The target is a GAE domain-containing protein from Actinomycetota, possibly just one domain of it.

Target sequence: MLAITEDAAAAIESIVSSSGLPAGAGLRITQELNMEAEGKARTDLRLSLVESAEAGDQVLEGTQIFLEPEAAEFLDNKLLDADVEGEEVRFSLDVQAESL

Starting minibinder: DLSYKKLFDYRLSIFEFDDELFDYFEDALDDFLNDDLDEEEYEEILEEAYEIFRRYYPDYSDEEAFYLFRNYLRLVKIKLKKKKQ

Predicted complex (target, then binder):
Amino acid sequence: MLAITEDAAAAIESIVSSSGLPAGAGLRITQELNMEAEGKARTDLRLSLVESAEAGDQVLEGTQIFLEPEAAEFLDNKLLDADVEGEEVRFSLDVQAESL
Amino acid sequence: DLSYKKLFDYRLSIFEFDDELFDYFEDALDDFLNDDLDEEEYEEILEEAYEIFRRYYPDYSDEEAFYLFRNYLRLVKIKLKKKKQ
């Protein structure tokens, strides 16, 4: 299951609370295939504000984060962190520290 | 405000495909979508495609590599169906 840092949780709460969206709102994480004609094909995670979770989304308890099922599979062993400077937020992923 | 702000729409790159790999997958799967292959031939192509995929991306664990490969094939199939329309 995706883990998040305190910095990431705080950043997401701030983003959602500042949005003016209704109480069921959150940040949805989806996979997006980017197939630009002259750019390289890549898989991105897209973090976007939504009014509510979609059917089948994983909702991380105690958070306002909704994971699309395919994204949830990839994120199962990841840690989401955020670095906030002023109004700029940068998200990053690391692998969770697990004993073998 | 129901229109939620476009101000937050963030992308985090997790995987970048080699252009030649994408072209290979697109060509290989196009025959299946046009009913040119039976299921056995399709499975053989997928096995070859996975071996090629692993040569391009050797640093992932087997579990992550299989997940990315499976998800990538699904995305390529969606793209091919859009082109067919």
């Amino acid at each position: 299951m995706l883990a998040i840092t305190e910095d990431a949780a705080a950043a997401i709460e701030s983003i959602v609370s500042s949005s003016g969206l209704p109480a069921g709102a959150g940040l949805r994480i989806t996979q997006e295939l980017n197939m630009e004609a002259e750019g390289k094909a890549r898989t991105d995670l897209r973090l976007s504000l939504v009014e509510s979770a979609e059917a089948g989304d994983q909702v991380l308890e105690g958070t306002q984060i909704f994971l699309e099922p395919e994204a949830a599979e990839f994120l199962d062993n990841k840690l989401l962190d955020a670095d906030v400077e002023g109004e700029e937020v940068r998200f990053s992923l690391d692998v969770q520290a697990e004993s073998l | 405000d129901l229109s939620y702000k476009k101000l937050f729409d963030y992308r985090l790159s997790i995987f970048e495909f080699d252009d030649e790999l994408f072209d290979y997958f697109e060509d290989a799967l196009d025959d299946f979508l046009n009913d040119d292959l039976d299921e056995e031939e399709y499975e053989e192509i997928l096995e070859e495609a996975y071996e090629i995929f692993r040569r391009y991306y050797p640093d992932y664990s087997d579990e992550e590599a299989f997940y990315l490969f499976r998800n990538y094939l699904r995305l390529v199939k969606i793209k091919l169906k859009k082109k067919k329309q």

Every structure and effect described here comes from computation, not measurement.

Problem: Is the Asp1Gln + Asp9Glu + Phe15Tyr candidate predicted to retain less affinity than the starting binder, our first reference? Binder Asp1 has no steady partner, Asp9 forms a salt bridge with target Arg46, and Phe15 pairs backbones with target Thr43.

Solution: Yes, it is predicted to retain less. The model cannot place it reliably, so the cause stays open.

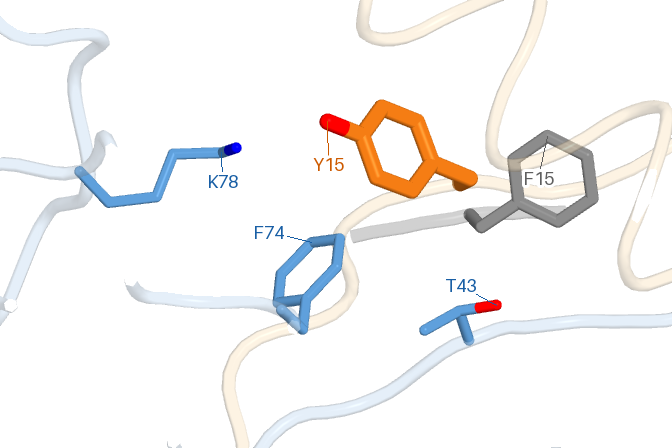
Phe15Tyr near target Thr43 and Phe74, with the old side chain gray, the new one orange and target residues blue. Here and below, any dashes link polar atoms that lie close in one sampled model; the discussion ignores those that don't recur across predictions.

Problem: What does Ser13Lys + Glu16Gln + Phe17Leu do to binding? Binder Ser13 grazes target Asp44, Glu16 rests on target Arg42, and Phe17 covers target Ala41 and Arg42.

Solution: It impairs predicted binding, leaving no trustworthy pose. Leucine may cover that patch less well than a flat ring.

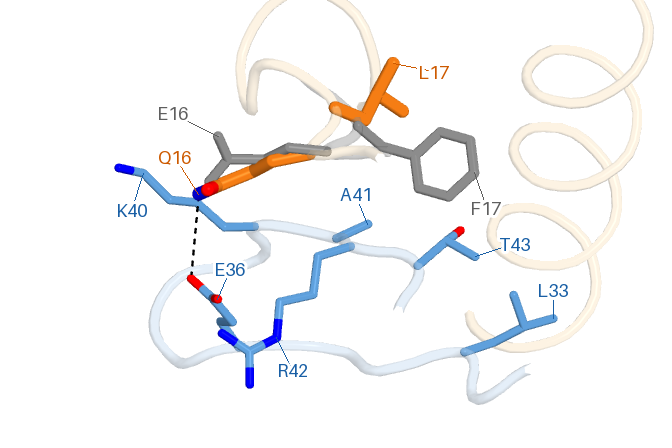
Phe17Leu and Glu16Gln near target Ala41 and Arg42.

Problem: Does Asp1His + Leu12Gln + Leu68Tyr leave binding intact? Binder Asp1 is free, strand residue Leu12 touches target Ser92 and Leu93, and helix residue Leu68 brushes target Phe74.

Solution: No, modelled binding weakens and placement becomes uncertain. Polar glutamine may suit the greasy surroundings of position 12 poorly.

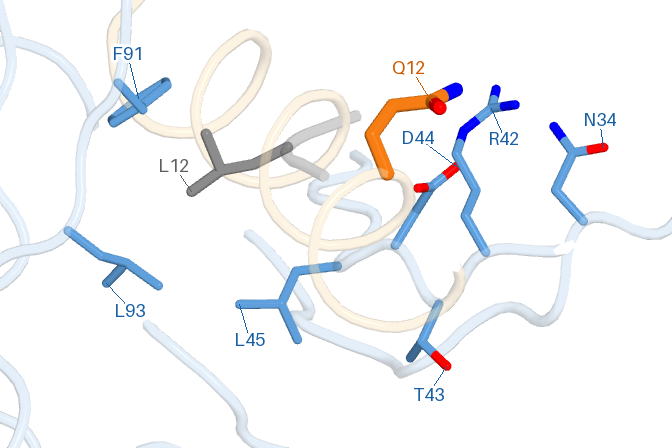
Leu12Gln, overlaid on the reference pose, near target Leu45 and Leu93.

Problem: Does Ile14Leu + Phe17Leu + Tyr67Phe lower predicted affinity? Binder Ile14 lies against target Thr43, Leu45 and Phe74, Phe17 covers target Ala41 and Arg42, and Tyr67 hydrogen-bonds to target Gln31.

Solution: Yes, predicted affinity falls, and no convincing complex emerges. Phe17Leu recurs, making it a suspect, though it is never tested alone.

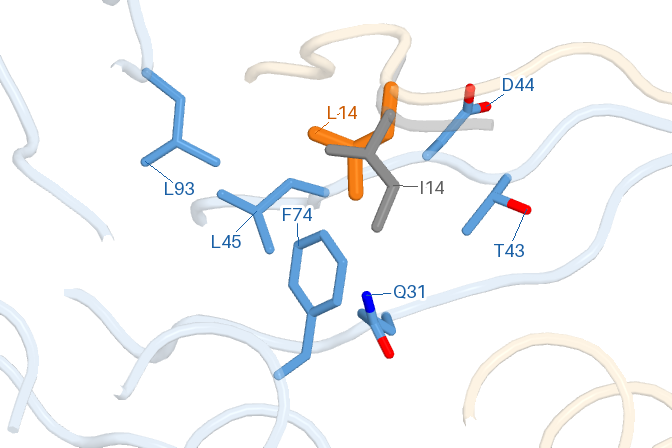
Ile14Leu near target Thr43, Leu45 and Phe74.

Problem: Explain what Glu16Val + Leu68Phe + Arg74Asn does to binding. Binder Glu16 meets target Arg42, Leu68 skims target Phe74, and Arg74 forms a salt bridge with target Glu70.

Solution: It is expected to impair binding, and the pose is unresolved. Removing two charges that face opposite ones on the target could be responsible.

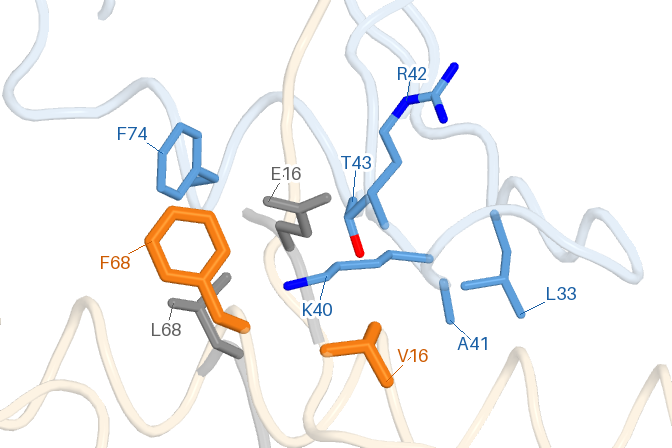
Glu16Val and Leu68Phe, overlaid on the reference pose, near target Arg42 and Phe74.

Problem: Does binding survive Leu12Phe + Arg70Pro + Arg74Gln intact? Binder Leu12 contacts target Ser92 and Leu93, Arg70 has no steady partner, and Arg74 pairs with target Glu70.

Solution: No, computed binding suffers, with no dependable pose. Proline probably disrupts the binder's third helix, and glutamine cannot supply the salt bridge.

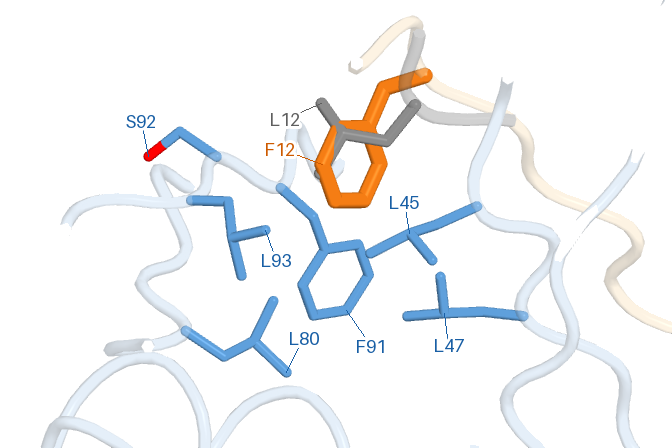
Leu12Phe near target Leu45, Phe91 and Leu93.

Problem: Is Leu2Gln + Ser13Gln + Ile14Met expected to retain less affinity? Binder Leu2 is free, Ser13 lightly meets the target's strand, and Ile14 pairs backbones with target Thr43.

Solution: Yes, less is expected, and the binder finds no clear position. Losing a strand-favoring, beta-branched residue at 14 may contribute.

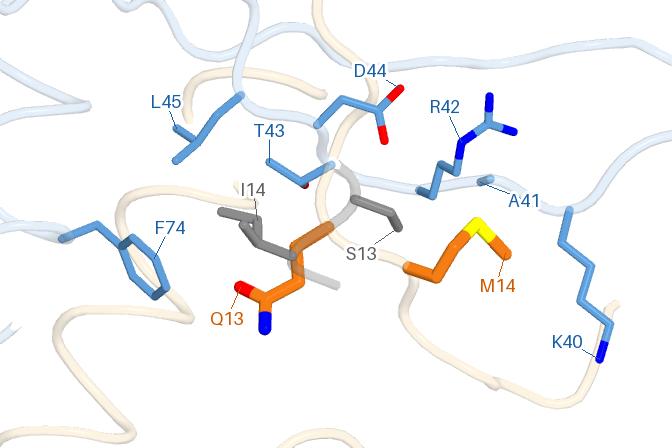
Ile14Met and Ser13Gln, overlaid on the reference pose, near target Thr43 and Asp44.

Problem: How does Phe8Met + Arg11Tyr + Asp19Asn affect binding? Binder Phe8 nestles among target Ile15, Leu27, Leu47, Leu49 and Phe91, Arg11 forms a salt bridge with target Glu32, and Asp19 grazes target Lys40.

Solution: It impairs modelled binding. The pose is too uncertain to read, but losing the charge on binder Arg11 is a plausible cost.

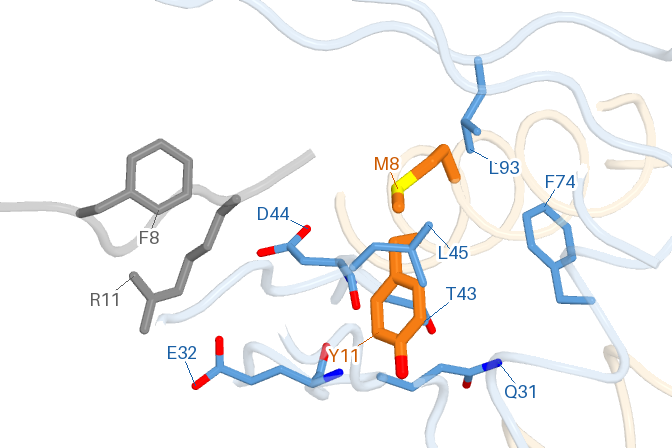
Phe8Met and Arg11Tyr, overlaid on the reference pose, with target Glu32 and Asp44.

Problem: Does Asp1Asn + Phe8Gly + Glu63His leave binding intact? Binder Phe8 occupies that hydrophobic patch, while Asp1 and Glu63 have no lasting contacts.

Solution: Yes, predicted binding improves, and this becomes the reference. Binder Gly8 makes a backbone hydrogen bond to target Arg46, and Leu7 reaches target Leu49. Binder His63 leans on target Glu73 and hydrogen-bonds to its backbone. Glycine may let the loop resettle, while histidine removes a negative charge near an acidic target helix.

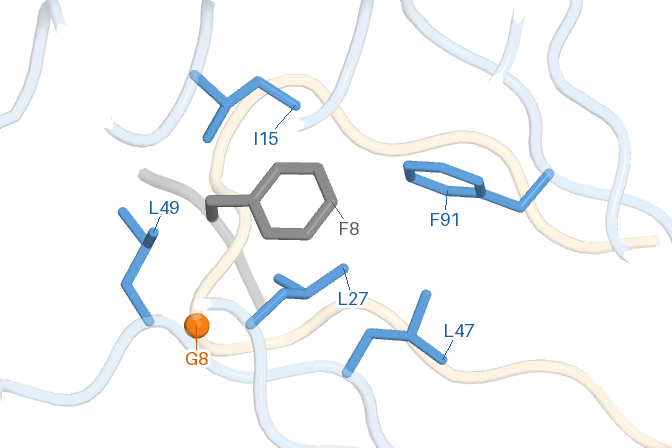
Phe8Gly near target Leu47, Leu49 and Phe91.

Problem: Does Ser13Phe + Phe17Tyr + Tyr67Phe reduce predicted affinity? Binder Ser13 now hydrogen-bonds to target Asp44, Phe17 covers target Ala41 and Arg42, and Tyr67 bonds to target Gln31 while touching Glu73 and Phe74.

Solution: No, predicted affinity is far higher, and all three changes carry forward. Binder Phe13 pairs backbones with target Leu45 and presses against Leu45 and Phe74, while binder Ile14 releases target Thr43. Binder Tyr17 adds a hydrogen bond to that threonine, and Phe67 lies against target Gln31, Thr43, Glu70 and Phe74. The strand apparently rearranges to bury a ring on hydrophobic surface. Tyr67Phe also appeared in a losing candidate, so its own contribution is unclear.

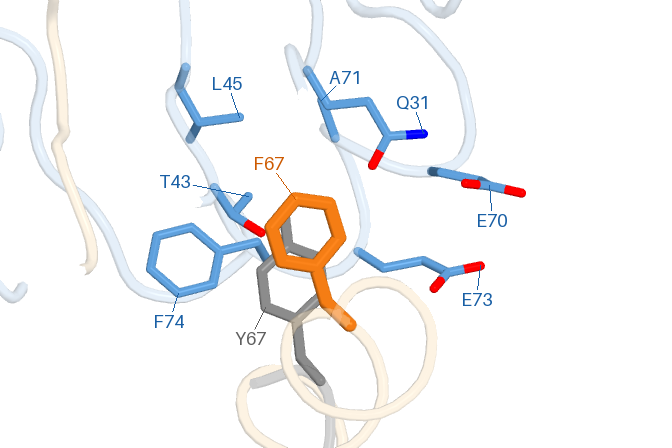
Tyr67Phe near target Gln31, Glu70 and Phe74.

Problem: Explain what Tyr17Leu + Arg70Asn + Leu75Phe does to binding. Binder Tyr17 bonds to target Thr43, Arg70 now forms salt bridges with target Glu70 and Glu73, and Leu75 fits against target Leu33, Met35 and Ala41.

Solution: It severely impairs predicted binding, and no credible pose remains. Leucine at 17 again accompanies a loss, though the missing charge at 70 or crowding at 75 could also matter.

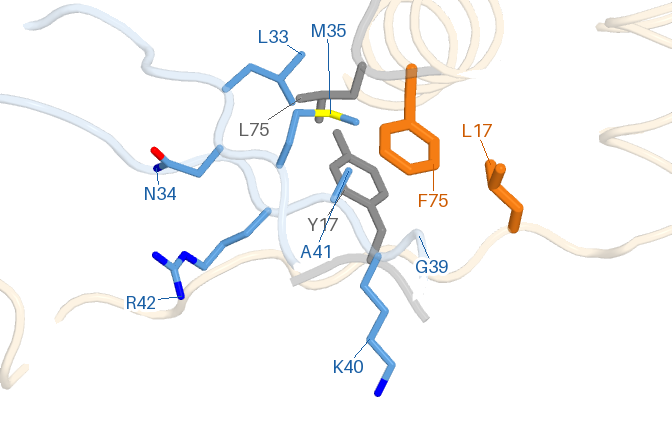
Leu75Phe and Tyr17Leu near target Leu33, Met35 and Ala41.

Problem: Does Glu64Asp + Lys79Tyr leave binding intact? Binder Glu64 touches target Phe74 and forms a salt bridge with Lys78, while binder Lys79 only skims target Met35.

Solution: Yes, modelled binding improves, giving a new reference. Binder Asp64 keeps both contacts, and Tyr79 settles against target Met35 and Glu38. The broad ring probably covers methionine better than lysine does, although neither change is isolated.

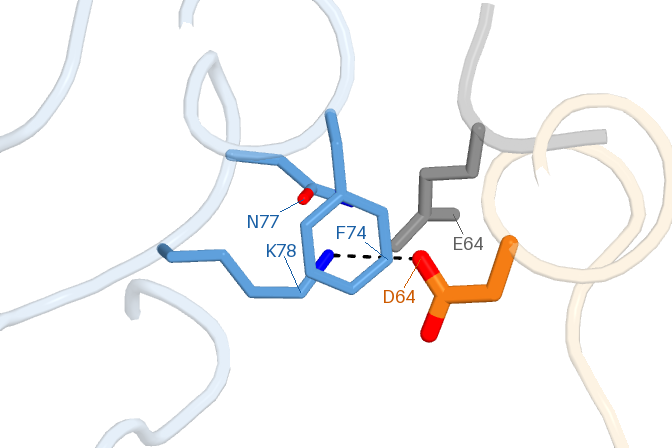
Glu64Asp near target Phe74 and Lys78.

Problem: Is Leu2Asn + Asp19Glu predicted to retain less affinity? Binder Leu2 and Asp19 make only glancing contact with target Val89 and Gly39, respectively.

Solution: Yes, the prediction is far less. Binder Asn2 reaches target Glu51 and Glu19 rests on target Gly39, while binder Tyr10 loses its hydrogen bond to the backbone of target Phe91. These modest shifts do not readily explain so large a drop.

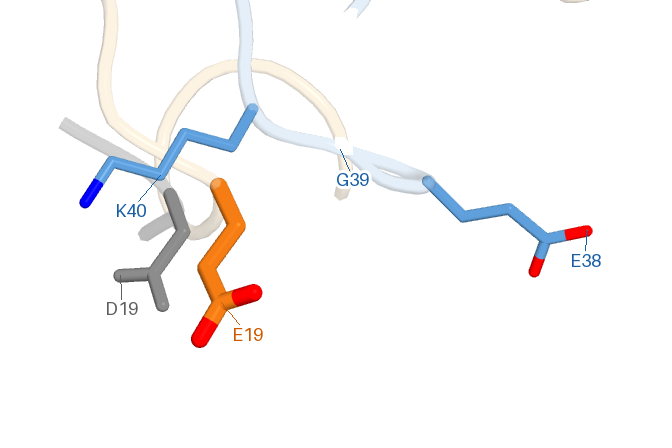
Asp19Glu near target Glu38, Gly39 and Lys40.

Problem: What does Phe13Tyr + Ile14Val + Phe15Ile do to binding? Binder Phe13 sits against target Leu45 and Phe74, Ile14 now just brushes the target's strand, and Phe15 pairs backbones with target Thr43.

Solution: It impairs computed binding. Backbone pairing persists, and binder Val14 and Ile15 gain contact with target Arg42 and Thr43, but binder Arg11 loses a salt bridge to target Asp44. That loss, or a hydroxyl in the hydrophobic site at 13, may outweigh the gains.

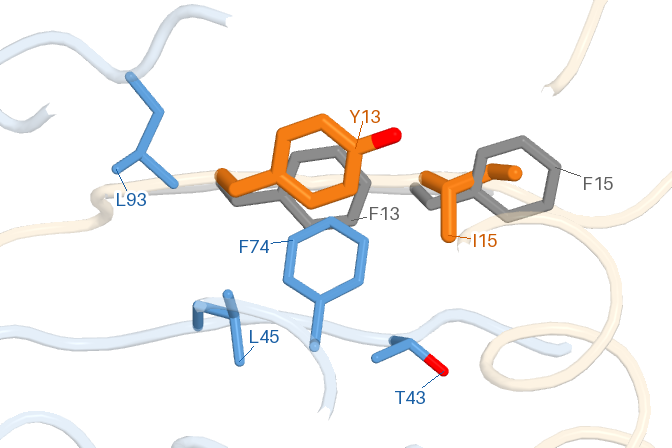
Phe13Tyr and Phe15Ile near target Thr43, Leu45 and Phe74.

Problem: Does Asn71Lys + Leu75Ile leave binding intact? Binder Asn71 hydrogen-bonds to target Gln31 and Thr43, and Leu75 lies along target Leu33, Asn34 and Met35.

Solution: No, predicted binding falls sharply, with no reliable placement. Lysine likely cannot reproduce the compact amide's bonds, and isoleucine may fit the helix less comfortably.

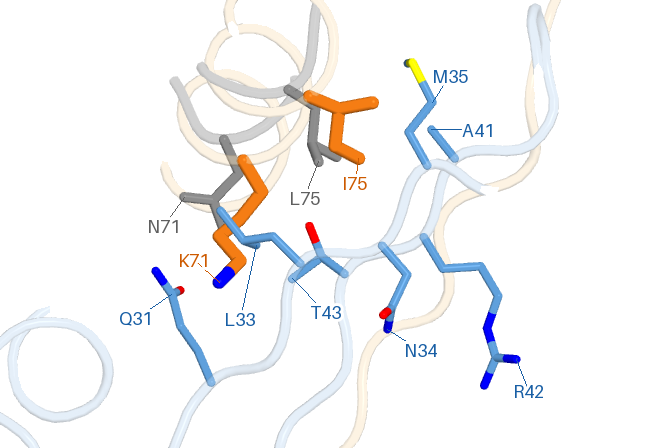
Asn71Lys and Leu75Ile, overlaid on the reference pose, near target Gln31, Leu33 and Thr43.

Problem: Does Tyr4His + Tyr10Phe lower expected affinity? Binder Tyr4 grazes target Ile15, Leu49 and Val89. Binder Tyr10 pairs backbones with target Leu47 and hydrogen-bonds to the backbone of target Phe91.

Solution: Yes, expected affinity is much lower. The pose shifts: binder Phe10 now pairs with target Leu45, His4 meets target Val50, and Asp9 loses its salt bridge to target Arg46. The tyrosine hydroxyl may help hold the strand in register.

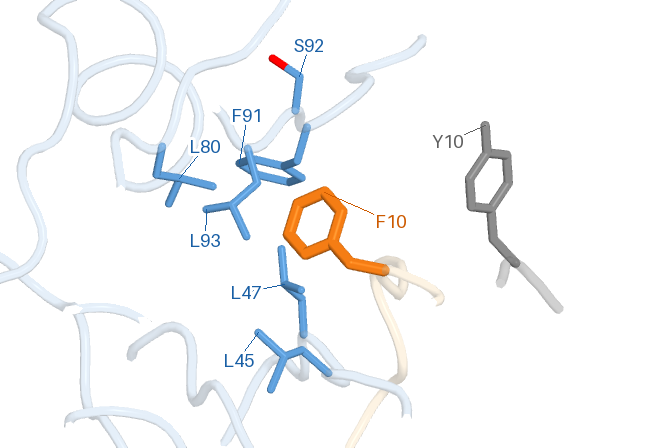
Tyr10Phe near target Leu45, Leu47 and Phe91, with the old binder overlaid on the new pose.

The best design carries Asp1Asn + Phe8Gly + Ser13Phe + Phe17Tyr + Glu63His + Glu64Asp + Tyr67Phe + Lys79Tyr. It has a confidently modelled interface and is predicted to bind far better than the start.

Final sequence: NLSYKKLGDYRLFIFEYDDELFDYFEDALDDFLNDDLDEEEYEEILEEAYEIFRRYYPDYSDHDAFFLFRNYLRLVKIYLKKKKQ

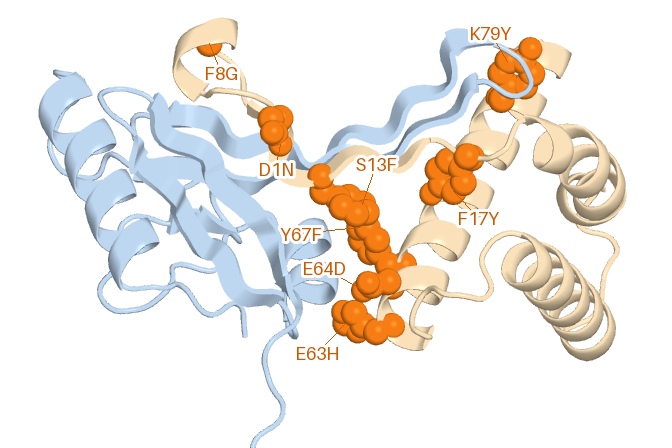
The final complex, with the target pale blue, the binder pale orange and changed side chains as orange spheres.

Because changes always come in groups, preferences at single positions remain inferences. The predictions favor a binder strand paired with the target from Ala41 to Leu47, following a flexible glycine at 8. That stretch wants tyrosines that can hydrogen-bond at 10 and 17, and hydrophobic Leu12 and Phe13 against target Leu45. Binder Asp9 and Arg11 complement target Arg46, Glu32 and Asp44.

On the binder's third helix, the predictions favor His63 and Phe67 beside target Phe74, a small amide at 71 between target Gln31 and Thr43, and Leu75 and Tyr79 over target Met35. An acid at 64 faces target Lys78, and arginines at 70 and 74 face target Glu73 and Glu70. They argue against leucine at 17, proline within this helix, removing paired charges, and stripping the hydroxyl from binder Tyr10.